The target is AF_1993, an uncharacterized protein from Archaeoglobus fulgidus. Its binding site combines an exposed strand edge, nearby loops and a tyrosine-rich helix at the start of the chain.

Target sequence: NYYYEANYDKELVAYDEGVFNDRVHFTSELLGPGTYRIIAGGTGIVEDIEIIDRSGNVVAKHEDTTNLLYGSSNSFVVRVNYAPPNPGEEYEATIEIYRYVEK

Starting minibinder, 116 residues: SKVVIVIIIEADSNEEAWRLLEEILRFALELARKLGIMIRFYIKIEDGTIEIEIFVEAEDPEVAREFAKKIEQLAREIADQMGVKVEIVIIVGEDPEEALELAERAYELARRLREE

Modelled complex:
């Protein structure tokens, strides 16, 4: 599906999962420069994926996307916001972040 | 100063489109390092097209514009050499919020043009 996957190794740099019944978020550690695949999954609603600079400013917000291929020449943080599919409904949430390394 | 470069790559094969993308990104990252500026980028993949959006932040607006011109020149040159079709939009914004809104609208326009 992706040229990067055929020509680059992927290194898992962040992973989390859980079961929730309310709005929650996942916030990554500060990620260094590079190209990343950000995948939000589970049975809940992914409200958005936010890119946050090292000063704490939200520099991008991506609504209705669960798979983002993003890169930066600087460090950044990823925040993913989840909501239940219906009020109070139990749901699963997962986040995977891979860094592409050339090889 | 904020500059957004939207490059839409249409190629007969995904390999050709990705190869052009790789050349553009390699050059962009090297040039950004050389000029001491920050860039962020997104890669969006849809049937038959690959889109890259490059967001440039520089203290000197002339540097940001020069970066964008060089990326455009390189992208068009390599695309011509490879026989790959590209469309390039450069958006200049003074306000971060405005630049983001313009980038989103440029993406929507590019998507509609591809569908026609």
């Amino acid at each position: 599906n992706y040229y990067y996957e055929a020509n680059y190794d992927k290194e898992l740099v962040a992973y989390d999962e859980g079961v929730f019944n309310d709005r929650v978020h996942f916030t990554s550690e500060l990620l260094g420069p590079g190209t990343y695949r950000i995948i939000a999954g589970g049975t809940g609603i992914v409200e958005d994926i936010e890119i946050i600079d090292r000063s704490g400013n939200v520099v991008a917000k991506h609504e209705d996307t669960t798979n983002l291929l993003y890169g930066s020449s600087n460090s950044f943080v990823v925040r993913v916001n989840y909501a239940p599919p219906n009020p109070g409904e139990e749901y699963e949430a997962t986040i995977e972040i891979y860094r592409y390394v050339e090889k | 100063s904020k500059v957004v470069i939207v490059i839409i790559i249409e190629a007969d094969s995904n390999e050709e489109a990705w190869r052009l993308l790789e050349e553009i990104l390699r050059f962009a990252l090297e040039l950004a390092r050389k000029l001491g500026i920050m860039i962020r980028f997104y890669i969006k993949i849809e049937d038959g097209t690959i889109e890259i959006e490059i967001f440039v932040e520089a203290e000197d607006p002339e540097v940001a514009r020069e970066f964008a011109k060089k990326i455009e020149q390189l992208a068009r040159e390599i695309a011509d050499q490879m026989g790959v079709k590209v469309e390039i939009v450069i958006i200049v914004g003074e306000d971060p919020e405005e630049a983001l809104e313009l980038a989103e609208r440029a993406y929507e326009l590019a998507r509609r043009l591809r569908e026609e």

The binder's second strand pairs with the backbone of target Leu69, Gly71 and Ser73, while its first helix meets the tyrosines. All structures and changes in binding described here are predicted, not measured. Each variant is built from and compared with the reference, the best design so far.

## Position 18

What does Trp18→Ile do in the binder's first helix? The predicted effect is neutral. Tryptophan rests against target Tyr2, Tyr3, Tyr4 and Leu69, but isoleucine cannot be placed reliably, so contacts offer no explanation. The starting design remains the reference.

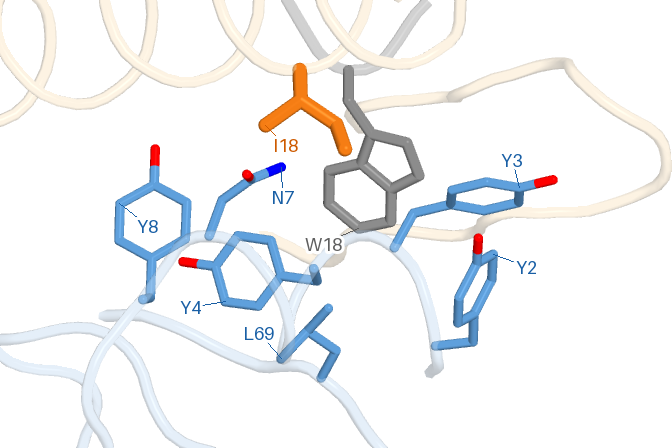
Trp18→Ile, with the old side chain gray, the new one orange and target residues, including Tyr2, Tyr3, Tyr4 and Leu69, blue. Here and below, any dashes link polar atoms that lie close in one sampled model; the text goes by what most predictions agree on, which may be fewer bonds.

## An amide at 38

How does Met38→Gln fare on the binder's pairing strand? It ranks about the same and is not kept. Both side chains lie against target Asn74, suggesting that this contact tolerates a polar group.

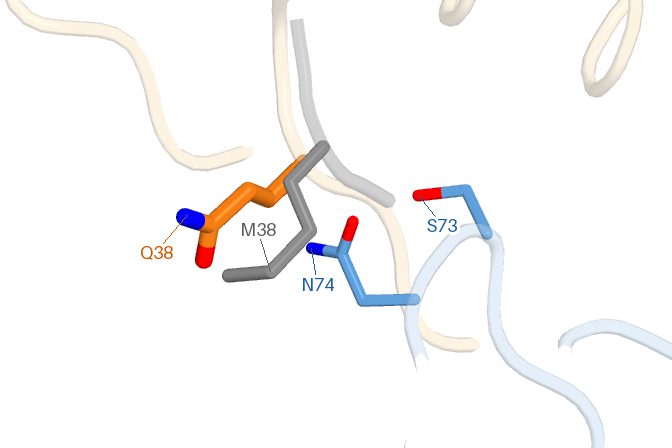
Met38→Gln beside target Ser73 and Asn74.

## An acid at 38

What about a negative charge, with Met38→Glu? Predicted binding is essentially unchanged, and methionine stays. Glutamate adds a hydrogen bond to target Asn74, while contacts shift along the binder's helix. A new hydrogen bond may merely replace one with water.

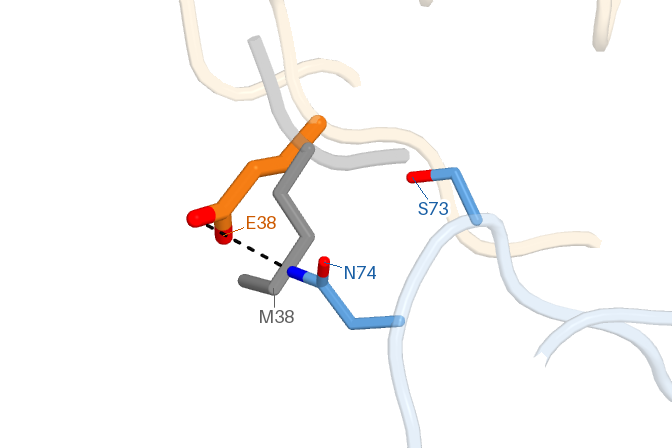
Met38→Glu beside target Ser73 and Asn74.

## Positions 18 and 38

What follows from Trp18→Leu/Met38→Ile? This variant is predicted to bind far more tightly and becomes the reference. Leucine retains target Tyr4 from tryptophan's broader set of partners, and isoleucine still meets target Asn74.

The contacts do not explain so large a gain. Leucine generally suits helices and isoleucine suits strands, so each may steady its own segment, but neither can be credited separately.

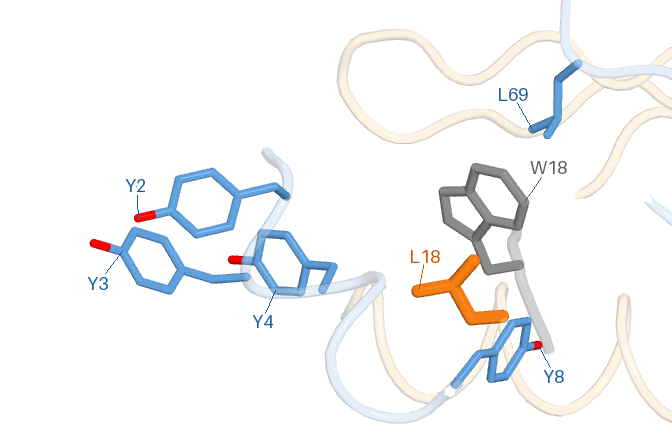
Trp18→Leu with target Tyr2, Tyr3, Tyr4, Tyr8 and Leu69.

## Position 29

Does Leu29→Phe, further along the binder's helix, make a difference? The calculation has no real preference, so leucine stays. Leucine touches target Ser73, and the ring also reaches target Gly34 and Ser72. Covering more surface need not improve a design.

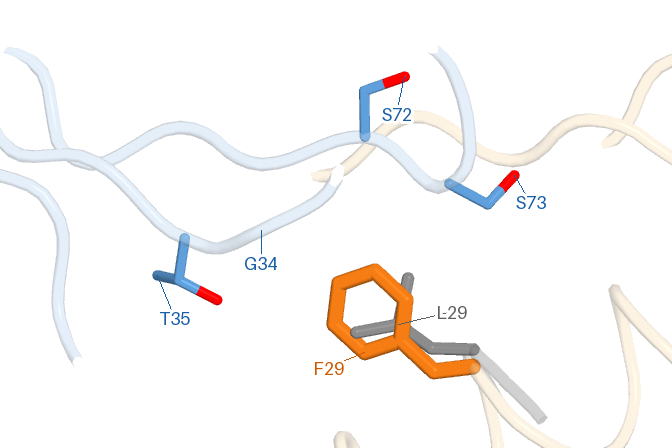
Leu29→Phe near target Gly34, Thr35, Ser72 and Ser73.

## Position 37

What happens with Ile37→Ser, in the loop before the binder's pairing strand? It is strongly disfavored by the calculation and is dropped. Isoleucine only grazes target Ser73, and the variant has no dependable modelled arrangement. Losing so slight a contact seems an insufficient cause; isoleucine may instead support the binder's own fold.

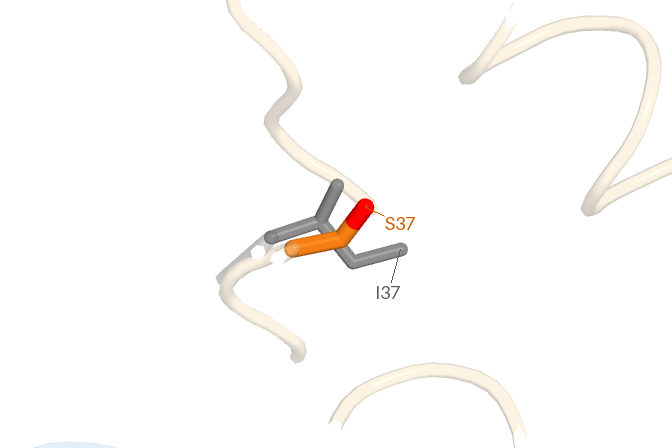
Ile37→Ser, with no target residue near enough to be drawn.

## Positions 14 and 41

How does Asn14→Pro/Phe41→Tyr compare? It is computed to be favorable, and both substitutions carry forward. In the binder's helix, asparagine has no consistent partner, whereas proline leans on target Tyr3. On the strand, tyrosine preserves phenylalanine's packing against target Thr35 and Gly71 and the backbone bond to Gly71. It adds a hydrogen bond to Thr35 and contact with target Ser72. Proline's ring, tyrosine's hydroxyl or both could be responsible.

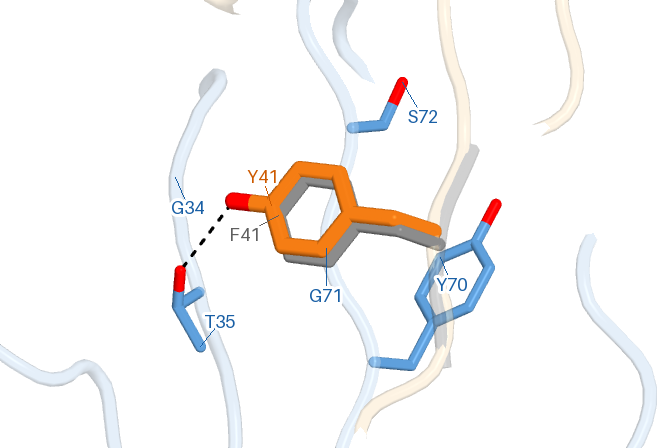
Phe41→Tyr among target Thr35, Gly71 and Ser72.

## An amine at 42

What does Tyr42→Lys bring to the binder's strand? It ranks level with the reference, which stands. Tyrosine hydrogen-bonds to target His62 and lies against His62, Leu68 and Tyr70. Lysine gives up that bond and Tyr70 but forms a salt bridge with target Asp64, plausibly an even trade.

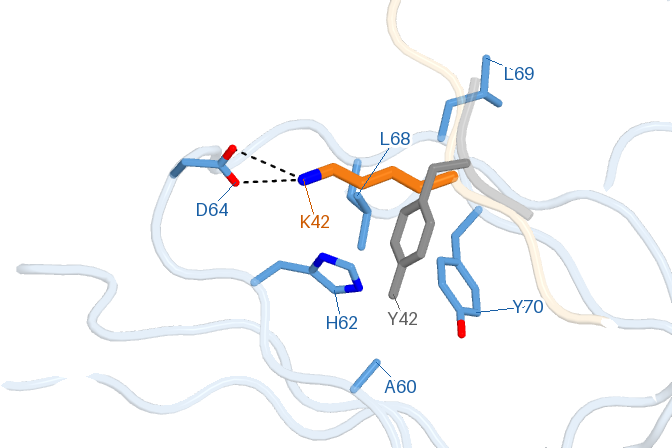
Tyr42→Lys with target His62, Asp64, Leu68 and Tyr70.

## Position 22

How does the binder's helix take Glu22→Tyr? The predicted effect is probably negative, and glutamate is retained. Both residues touch target Tyr8, and tyrosine removes a negative charge near target Glu102, which might seem helpful. However, binder Pro14 and Leu18 lose contact with target Tyr3, so altered helix packing may outweigh that relief.

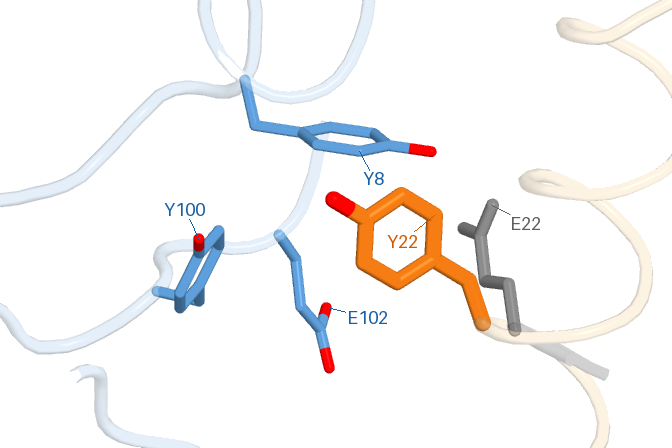
Glu22→Tyr near target Tyr8, Tyr100 and Glu102.

## A larger ring at 42

What comes of Tyr42→Trp? The variant is predicted to bind more weakly and is set aside. Tryptophan still meets target His62 and Leu68, but loses the His62 hydrogen bond and the packing with target Tyr70. Unlike lysine, it offers no charge that might compensate.

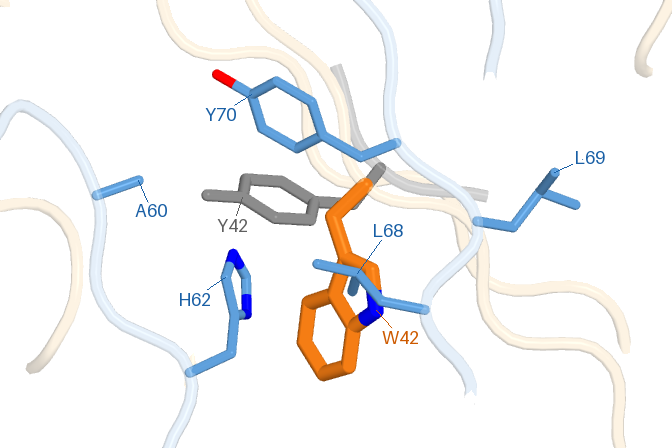
Tyr42→Trp with target His62, Leu68 and Tyr70.

## A guanidinium group at 42

Where does Tyr42→Arg place? It ranks higher and becomes the reference. Arginine keeps contact with target Leu68, leaves His62 and Tyr70, and forms a salt bridge with target Asp64. Its broad charged tip may suit this spot, but lysine makes the same bridge without a gain, so charge alone is not the explanation.

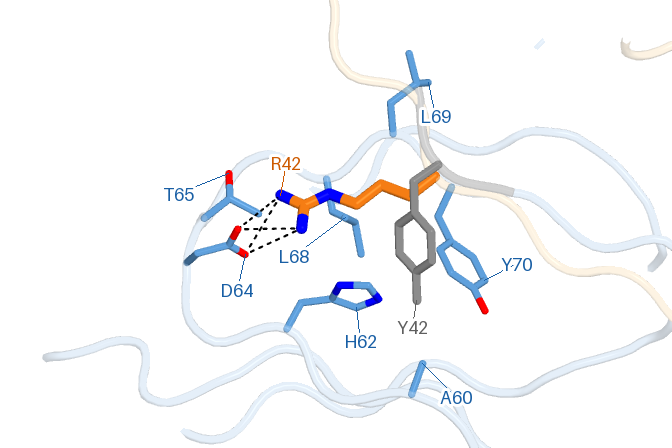
Tyr42→Arg with target His62, Asp64, Leu68 and Tyr70.

## Positions 22 and 38

What is the effect of Glu22→Met/Ile38→His? The pair is computed to be unfavorable, and neither is kept. Methionine lies against target Asn7 and Tyr8 but lacks the hydrogen bond that glutamate makes to Tyr8 in this reference. Histidine maintains contact with target Asn74 and adds a hydrogen bond to it. The cost could come from losing the helix's polar contact, the strand's isoleucine or both.

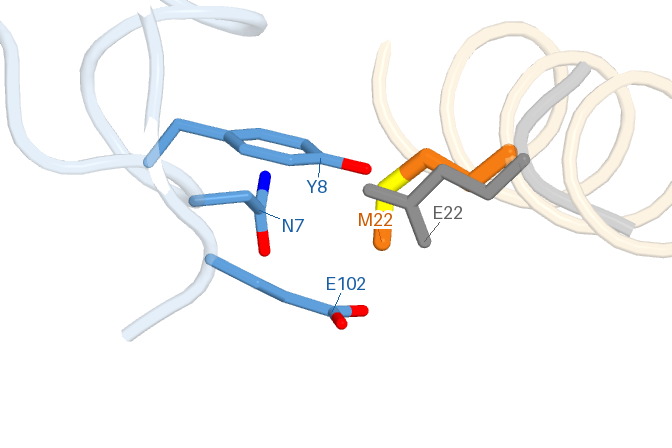
Glu22→Met near target Asn7, Tyr8 and Glu102.

## An aliphatic side chain at 42

What if Arg42→Leu removes the charge? Predicted binding is about the same, and arginine stays. Leucine loses the bridge to target Asp64, keeps target Leu68 and picks up His62. Nonpolar packing can apparently stand in for the salt bridge.

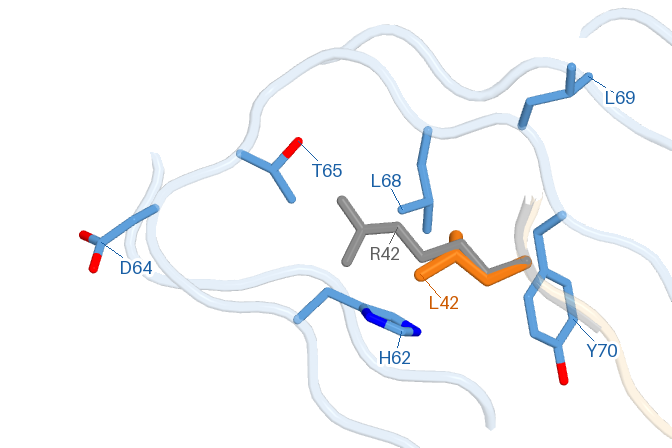
Arg42→Leu with target His62, Asp64 and Leu68.

## Positions 37 and 42

How does Ile37→Asp/Arg42→Thr turn out? It ranks far lower, leaving the reference unchanged. The original residues brush target Ser73 and engage target Asp64 and Leu68, respectively, but neither replacement can be positioned with confidence. The result echoes Ile37→Ser and suggests that a polar residue fits this loop poorly, although threonine may contribute.

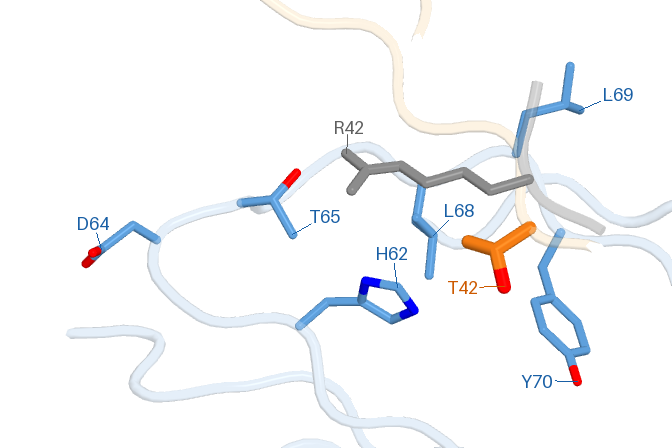
Arg42→Thr with target His62, Asp64, Leu68 and Tyr70.

## What the predictions favor

The best design carries Asn14→Pro/Trp18→Leu/Met38→Ile/Phe41→Tyr/Tyr42→Arg. It is predicted to bind far more tightly than the start, with a confidently modelled interface.

Final sequence: SKVVIVIIIEADSPEEALRLLEEILRFALELARKLGIIIRYRIKIEDGTIEIEIFVEAEDPEVAREFAKKIEQLAREIADQMGVKVEIVIIVGEDPEEALELAERAYELARRLREE

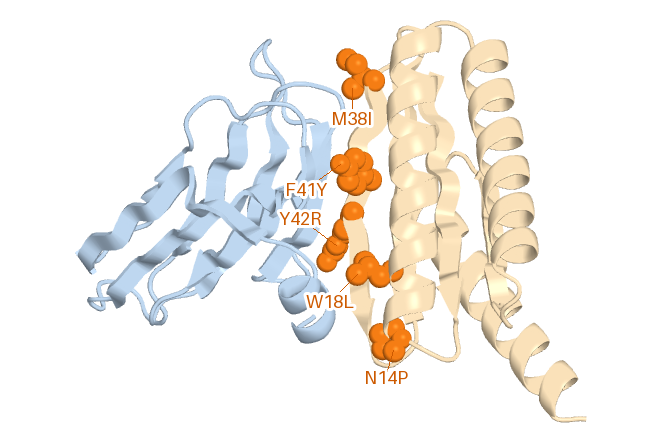
The final complex, with the target pale blue, the binder pale orange and side chains that differ from the start as orange spheres.

The predictions favor a binder strand whose Ile39, Tyr41 and Ile43 pair with the backbone of target Ser73, Gly71 and Leu69. At binder position 42, they prefer arginine reaching target Asp64 and Leu68, with leucine about as good. Binder Ile38 against target Asn74 is favored together with binder Leu18 against target Tyr3, Tyr4 and Asn7. Likewise, binder Tyr41, hydrogen-bonded to target Thr35, is favored together with binder Pro14 on target Tyr3.

They also favor keeping binder Ile37 and, less certainly, binder Glu22 beside target Tyr8. They argue against a polar replacement at 37 or tryptophan at 42, and show no benefit from a larger ring at 29 or an extra hydrogen bond at 38.